# Antibody substitutions against a MoaF-like domain

The target was a bacterial MoaF-like domain-containing protein: MTEKDRKLILDGKTIDYTYEGGWRFKVLFYNGLAAYQFLGDDGETVSNSNEDIPYNSRIIRDDLYHVVWHEKNIGDLVSLVIDTEKNRIHSAALLDYRGSKPILHFESGDIHDFSDE

The starting antibody Fv, numbered sequentially along each chain: VH: EVQLQESGPSLVKPSQTLSLTCSVTGDFKFSSVLSWIRKFPGNKLEYMGYIDYRDRTYYHPSLKSRISITRDTSKNQYYLQLNSVTTEDTATYYCASSNLKVWGAGTTVTVSS VL: DIVLTQSPATLSVTPGDSVSLSCRASQSVDNYLHWYQQKSHESPRLLIKYASNLESGIPSRFSGSGSGTDFTLSINSVETEDFGMYFCQQDDDYPATFGGGTKLEIK

Co-folded model of the target and the binder:
């Protein structure tokens, strides 16, 4: 049930965004999964990537999405609000939750592109 | 295409440290995590741990006191160190990419006097 | 640790037969259950991810089903290259764990 809902909302879309602190990500949604590239310090060169990450999503209202993905393979959980009216994202993430010092990342950013692939 | 290859000694004596290298070719350095897995005689697989692109590590609780996973990104190499080995550490050792999608060929290590 | 129990331990079949391999988890792993093939002298190969998602490049005769604690790998019309070991693996809760395997062998 929830897989079908996720697939119908964001599958086939991509988003390209930069956090206020400078971290840039490009994300593709497909078959209820996500893949991303992190474009690190220069905003152009791929520093790392991950793929086949399950996601769940909802439409809050027209032009406003909420998506969560769980990166079990590295122990990260990301919640992202996508505002296409204002071209902003708002993120809360729990990073390295299997480690001794998990980090809460709470940051907003700008959308460069949100389109169908 | 990403390729992984394990290397190191095939024979280690009890109480010594087992040291293995995983060498990576292709675009692997952008993968989020490198994992180590071992296969015991009798086909039992054990997930040992990982290191990720930020040098964050996870170790199987039963190994945590004697395992170390490190890397050298300039050489595209990842390292497994297992201290104080016993004959129970005899296994084929593998490295694997994110999501355990791509595995190396494996290297068999025997721990024996 | 989550224990994965595979059955049968050995399955003897003739090419062309259709078979099902079972994996049972000691607690729910939701859909975080994956299937691997390992042939003699080879490394494991990912077949199925998230219970039912066929990995790119894997023949469509392989399929997976189940959720929670009970999972099945099915092979429609076994081919000679399919003989070998099959493992299930979970990563819902760490450490990730593997089943004990099912040997698929020629009758």
């Amino acid at each position: 049930m929830t897989e079908k809902d996720r697939k119908l909302i964001l599958d086939g879309k991509t988003i390209d965004y930069t956090y206020e602190g400078g971290w840039r990500f490009k994300v593709l949604f497909y078959n209820g999964l996500a893949a991303y590239q992190f474009l690190g310090d220069d905003g152009e060169t791929v520093s790392n990537s991950n793929e086949d990450i399950p996601y769940n999503s909802r439409i809050i209202r027209d032009d406003l999405y909420h998506v969560v993905w769980h990166e079990k393979n590295i122990g990260d959980l990301v919640s992202l609000v996508i505002d296409t009216e204002k071209n902003r994202i708002h993120s809360a993430a729990l990073l390295d939750y299997r480690g001794s010092k998990p980090i809460l990342h709470f940051e907003s950013g700008d959308i460069h592109d949100f389109s169908d692939e | 295409e990403v390729q992984l290859q394990e290397s190191g000694p095939s024979l280690v004596k009890p109480s010594q440290t087992l040291s293995l290298t995983c060498s990576v070719t292709g675009d692997f350095k952008f993968s989020s995590v490198l994992s180590w897995i071992r296969k015991f005689p009798g086909n039992k697989l054990e997930y040992m741990g990982y290191i990720d692109y930020r040098d964050r590590t996870y170790y199987h609780p039963s190994l945590k006191s004697r395992i170390s996973i490190t890397r050298d990104t300039s050489k595209n190499q990842y390292y497994l160190q297992l201290n104080s080995v016993t004959t129970e550490d005899t296994a084929t050792y593998y490295c694997a990419s994110s999501n355990l999608k791509v595995w190396g060929a494996g290297t068999t290590v025997t721990v024996s006097s | 640790d989550i224990v994965l129990t595979q059955s049968p331990a050995t399955l003897s079949v003739t090419p062309g037969d259709s078979v099902s391999l079972s994996c049972r988890a000691s607690q729910s792993v939701d859909n975080y259950l994956h299937w691997y093939q390992q042939k003699s002298h080879e490394s494991p190969r990912l077949l199925i991810k998230y219970a039912s998602n066929l990995e790119s490049g894997i023949p469509s005769r392989f399929s997976g089903s189940g959720s929670g604690t009970d999972f099945t790998l099915s092979i429609n019309s076994v081919e000679t290259e399919d003989f070998g070991m099959y493992f299930c693996q979970q990563d819902d809760d760490y450490p990730a764990t593997f089943g004990g395997g099912t040997k698929l062998e020629i009758k």

All structures were predicted and all effects inferred by comparing modelled interfaces, so nothing was measured.

## The light-chain edge and heavy CDR-H1

The first mutant paired light N31->F in CDR-L1 with light N53->I in CDR-L2. The former asparagine had no stable contact, and the latter only grazed target N31 and L33. The modelled interface improved, and both substitutions entered the running best. Light F31 rested against target T2, E3, R6 and P54, while light I53 met target L33. Nonpolar side chains probably covered this edge better.

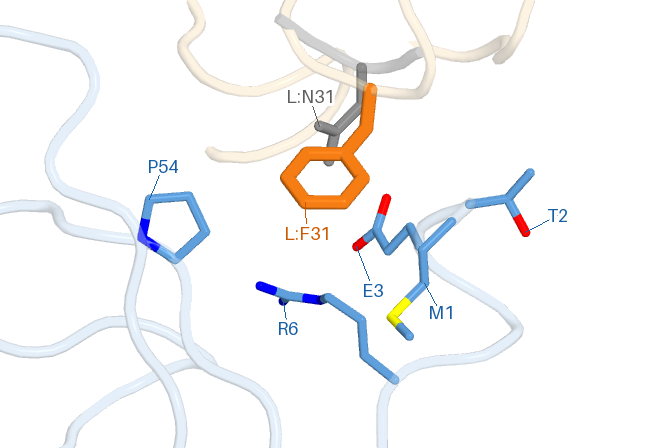
Light N31->F near target T2, E3, R6 and P54, with the old side chain gray, the new one orange and the target blue. Only one of the repeated predictions is pictured each time, with dashes for its possible hydrogen bonds; the discussion ignores those that don't recur across predictions.

Heavy V33->T changed a CDR-H1 residue that brushed target N73 and I74, and heavy K101->H removed a CDR-H3 salt bridge to target E51. The pair was predicted to be neutral and was not kept. The threonine leaned on target I74, perhaps offsetting the histidine's faint contact with target E51.

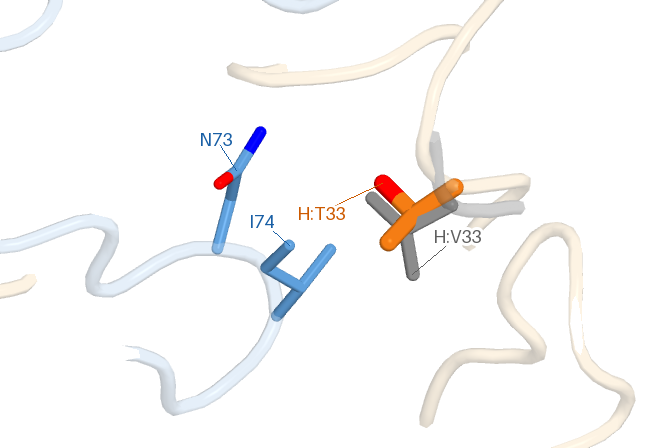
Heavy V33->T beside target N73 and I74.

Next came heavy S32->L and Y50->W with light Y32->W and D91->E. Heavy S32 had touched target S49 and N50, heavy Y50 target I74 and R98, and both light residues target K72, the aspartate only marginally. Predicted binding hardly changed, so the running best stood. The leucine reached target N48, N50 and I74, and the light tryptophan target P54, H70 and K72. These gains may have balanced lost heavy-chain contacts with target R98, D76 and N73.

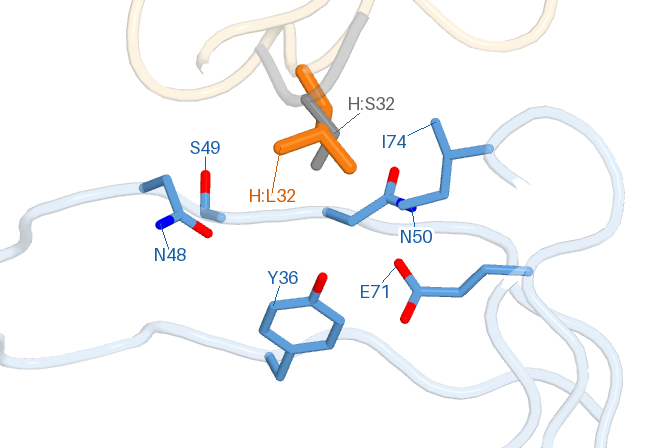
Heavy S32->L among target N48, S49, N50 and I74.

## CDR-H2 and the light-chain loops

Heavy Y53->Q, in CDR-H2, accompanied light D30->S and Y32->K. The original residues lay against target N48, T2 and K72, respectively. This mutant underperformed in silico and was dropped. The glutamine only skimmed target S47 and N48, and neither new light residue held a contact. A lysine was probably a poor substitute for a ring beside the positive target K72.

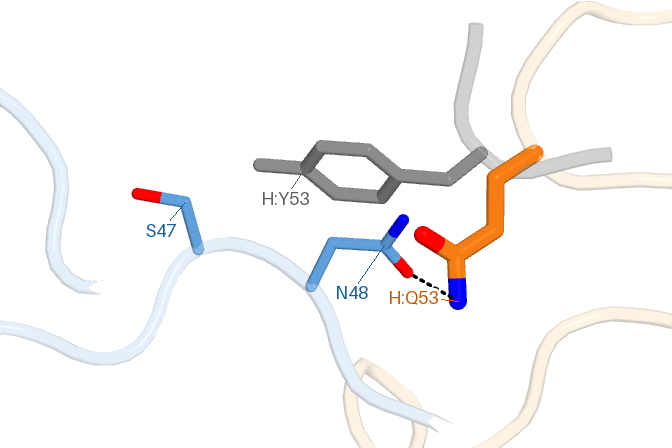
Heavy Y53->Q near target S47 and N48.

Another mutant combined heavy Y58->E with light D30->N, K49->W and S52->K. Heavy Y58 had rested on target R98, light D30 had hydrogen-bonded to the target T2 backbone, and light framework K49 had paired with target D52; light S52 had no partner. The modelled interface deteriorated, and none was retained. The tryptophan covered target L33 and D52 without a salt bridge, the glutamate scarcely reached target R98, and the other two made no lasting contact. Losing both the charge pair and the tyrosine's packing plausibly contributed.

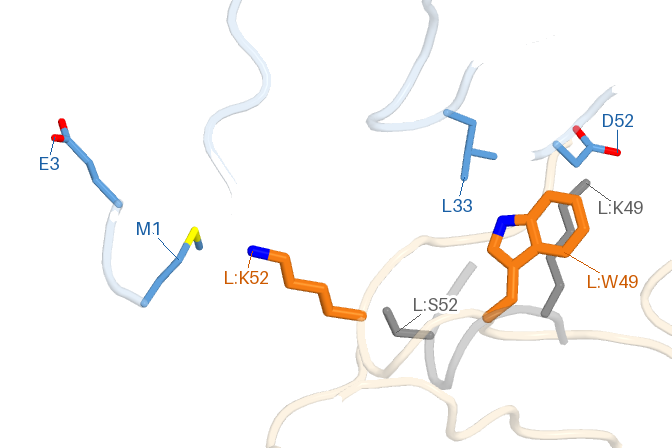
Light K49->W and S52->K with target M1, E3, L33 and D52.

Heavy Y53->D was then tried with light D30->P, K49->R and S52->A, at positions facing target N48, T2, D52 and no partner, respectively. Predicted binding was far weaker, and the set was rejected. Yet the aspartate hydrogen-bonded to target N48 and the arginine preserved the salt bridge. The proline lost target T2 and the alanine touched nothing, but the contacts did not explain so large a decline.

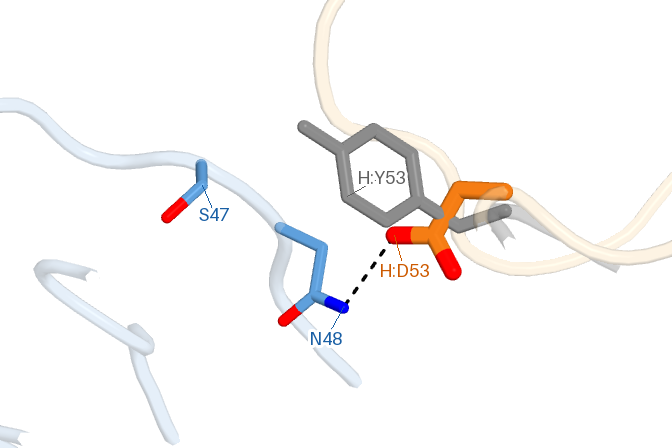
Heavy Y53->D near target S47 and N48.

## The heavy loops along target N48 and S49

Heavy F30->P changed a residue whose backbone bonded to target S49, while heavy R54->V changed one that grazed target W23. The pair performed about equally in silico and was left behind. The proline kept that bond and touched target V46 and N48; the valine found no partner. Apparently neither original side chain was essential in this background.

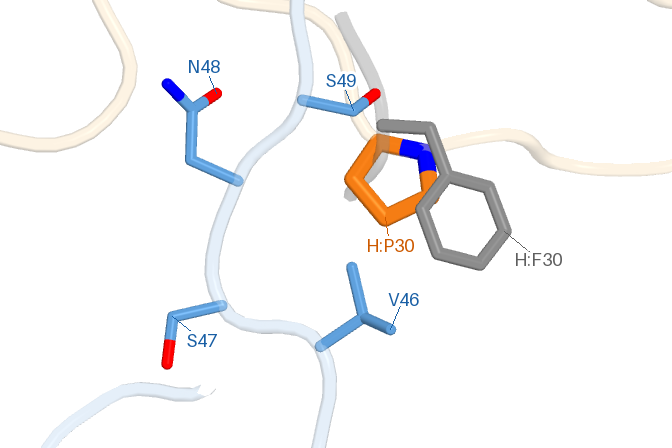
Heavy F30->P along target V46 to S49.

Heavy S32->P, Y53->N and R56->S followed. The serine had contacted target S49 and N50, the tyrosine target N48, and the arginine the target I74 backbone and acidic D76 and D96. The combination was predicted to be beneficial and became the running best. Heavy P32 nestled against target N50 and I74, heavy N53 hydrogen-bonded to target N48, and heavy S56 to target D96. Heavy R54 took over the bonds to target I74 and D76, suggesting that a neighbouring arginine could serve the same acidic patch.

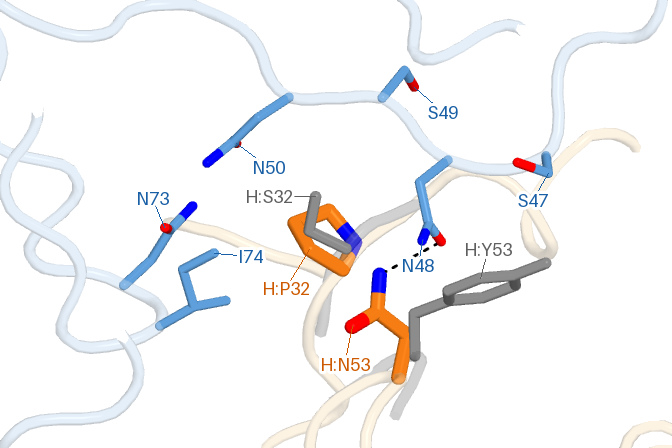
Heavy S32->P and Y53->N near target N48, S49, N50 and I74.

Heavy Y50->W, N53->S and K101->P replaced hydrogen-bond partners of target R98 and N48 and the salt-bridge partner of target E51. Together they were expected to hurt and were discarded. The tryptophan and serine made only glancing contacts, and the proline none. Heavy S56 and Y58 also lost their partners, so the cost was probably shared.

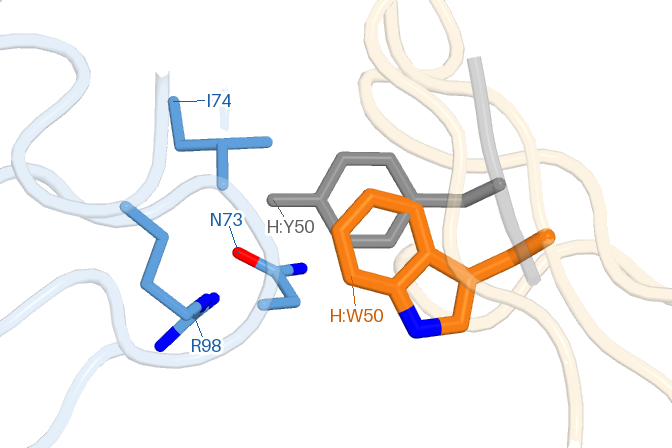
Heavy Y50->W near target N73, I74 and R98.

## Around target K72 and N73

Heavy V33->A joined light D91->S, D92->W and A96->P in CDR-L3. The valine had touched target N73. Light D91 grazed target K72, light D92 held it by a salt bridge and a backbone hydrogen bond, and light A96 had no partner. Predicted binding was stronger, and all four were carried forward. The tryptophan kept only the backbone bond, and the other new residues touched little or nothing. Elsewhere, heavy K29 gained backbone bonds with target S49. An indirect shift in loop shape or docking may explain the gain.

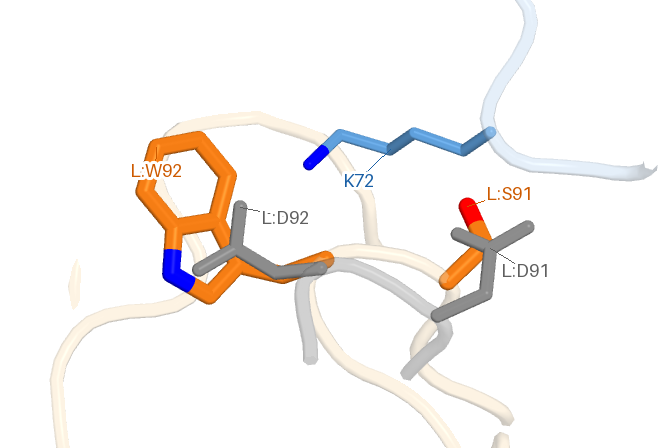
Light D92->W and D91->S beside target K72.

Heavy F30->Q and S98->P came with the reversion light F31->N. The outgoing residues had bonded to target S49, bonded to target N73 and covered target P54, respectively. The mutant underperformed in silico, leaving the running best unchanged. The glutamine touched target V46 and S47, the proline met target N73 without a hydrogen bond, and the asparagine lost contact. Heavy K29 also released target S49. Any of these losses could have mattered.

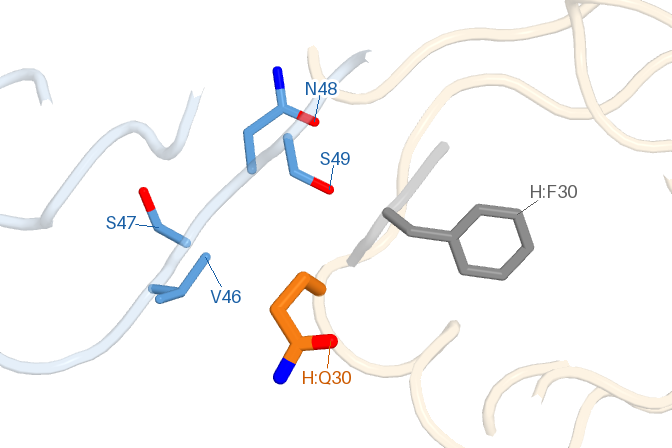
Heavy F30->Q near target V46 to S49, with the old binder laid onto the new pose.

## Around target D76, D96 and R98

Heavy S31->R, R54->L and S56->N were combined with light Y94->F. Heavy S31 had skimmed target N48 and S49, heavy R54 had bridged target D76 and D96, heavy S56 had bonded to target D96, and light Y94 had touched target K72 and R98. The modelled interface deteriorated, so the set was not adopted. The arginine remained peripheral, the asparagine kept its bond, and the phenylalanine met target N73 and R98. The leucine made no contact, a likely cost now that heavy position 56 had no arginine to cover the acidic patch.

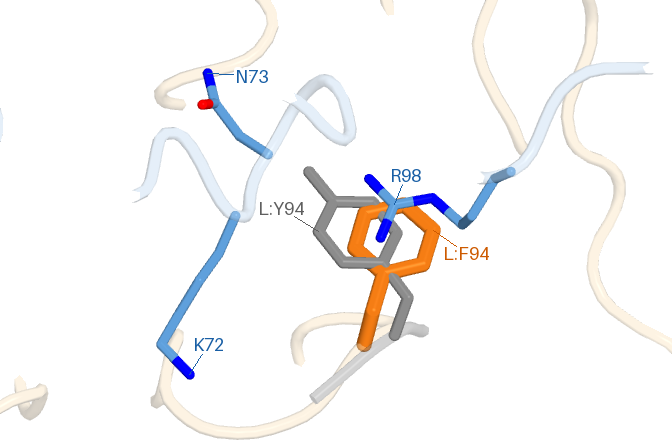
Light Y94->F near target K72, N73 and R98.

Heavy Y50->R and S56->T altered hydrogen-bond partners of target R98 and D96, while light Y32->F altered a ring against target P54 and K72. This combination was predicted to be deleterious and was set aside. The threonine and phenylalanine preserved their contacts. The arginine bonded to the target N73 backbone but sat near target R98, making repulsion a plausible cause.

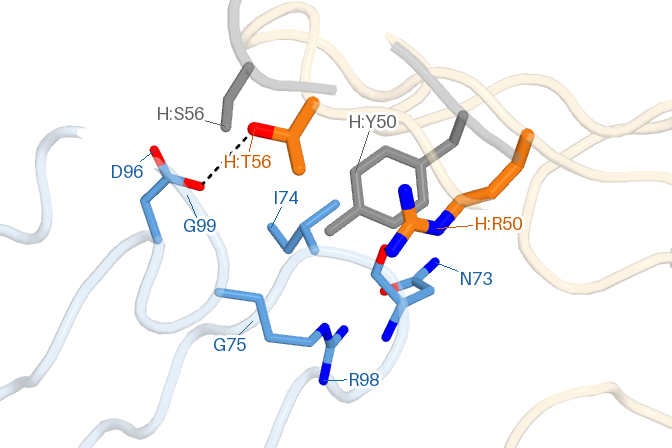
Heavy Y50->R and S56->T near target N73, D96 and R98.

Heavy D52->S, R54->S, Y58->H and S98->E came next. Heavy D52 had sat near the like-charged target D96, and the others had engaged target D76 and D96, R98, and N73, respectively. Predicted binding was weaker, and the running best stayed. The histidine bonded to the backbone of target R98 and G99, and the glutamate to target N50 and N73, though close to acidic target E71. Neither serine made contact, so the lost salt bridges may have outweighed the new bonds.

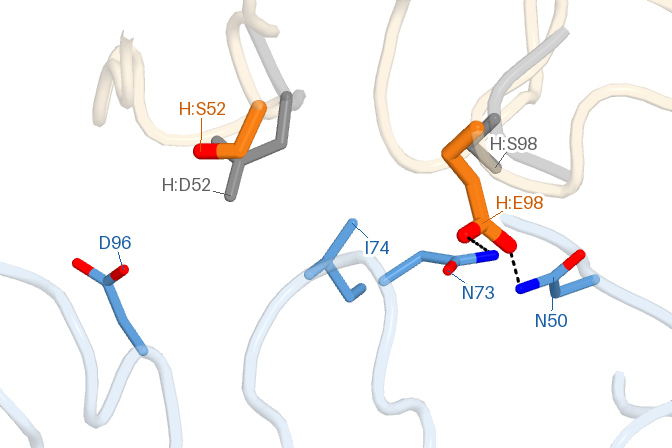
Heavy S98->E and D52->S with target N50, N73, I74 and D96.

Heavy F30->H and Y50->W were tested with light I53->K, at positions contacting target S49, R98 and L33, respectively. They were expected to hurt and were not kept. The histidine scarcely reached target S49, while the lysine retained target L33 and bonded to target N31. The tryptophan spread over target I74, R98 and G99, bonding to the target N73 backbone instead of R98. Neighbouring CDR-H2 contacts shifted, suggesting a poorer overall fit.

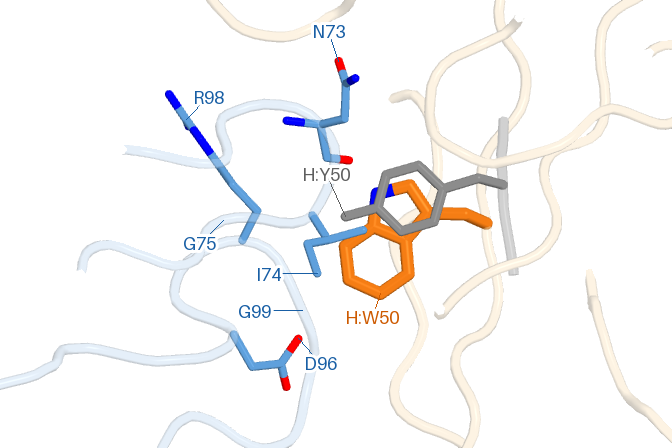
Heavy Y50->W among target N73, I74, R98 and G99.

## The whole interface

The best design carried heavy S32->P, V33->A, Y53->N and R56->S with light N31->F, N53->I, D91->S, D92->W and A96->P. It far outperformed the start in silico, with a confidently predicted interface.

Its sequence was: VH: EVQLQESGPSLVKPSQTLSLTCSVTGDFKFSPALSWIRKFPGNKLEYMGYIDNRDSTYYHPSLKSRISITRDTSKNQYYLQLNSVTTEDTATYYCASSNLKVWGAGTTVTVSS VL: DIVLTQSPATLSVTPGDSVSLSCRASQSVDFYLHWYQQKSHESPRLLIKYASILESGIPSRFSGSGSGTDFTLSINSVETEDFGMYFCQQSWDYPPTFGGGTKLEIK

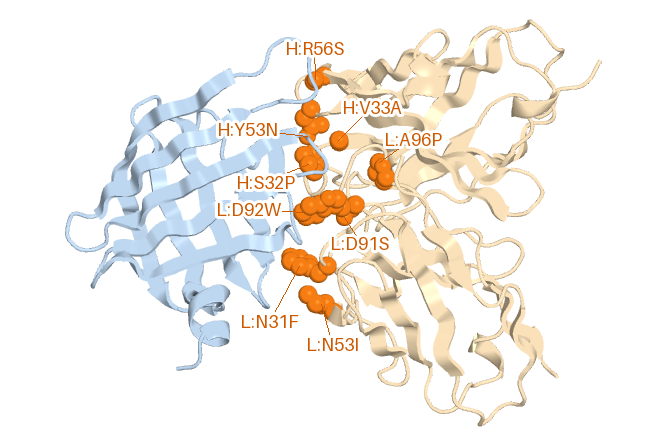
The final complex, with the target pale blue, the binder pale orange and side chains differing from the start as orange spheres.

Because substitutions came in groups, individual preferences remained inferences. On the heavy chain, the predictions favored backbone bonds from positions 29 and 30 to target S49, proline at 32 against target I74, and asparagine at 53 for target N48. They also favored an arginine at 54 facing target D76 and D96, a small polar residue at 56, tyrosines at 50 and 58 beside target R98, and serine at 98 for target N73.

On the light chain, they favored nonpolar or aromatic residues at 31, 32, 50 and 53 over target L33, P54 and K72, with tyrosine at 94 by target R98. Lysines at light 49 and heavy 101 suited target D52 and E51, whereas a salt bridge to target K72 appeared dispensable.

The predictions argued against leaving target D76 and D96 without an arginine, placing positive charge beside target R98 or K72, and adding bulk at heavy 50 at the expense of its hydrogen bond to target R98.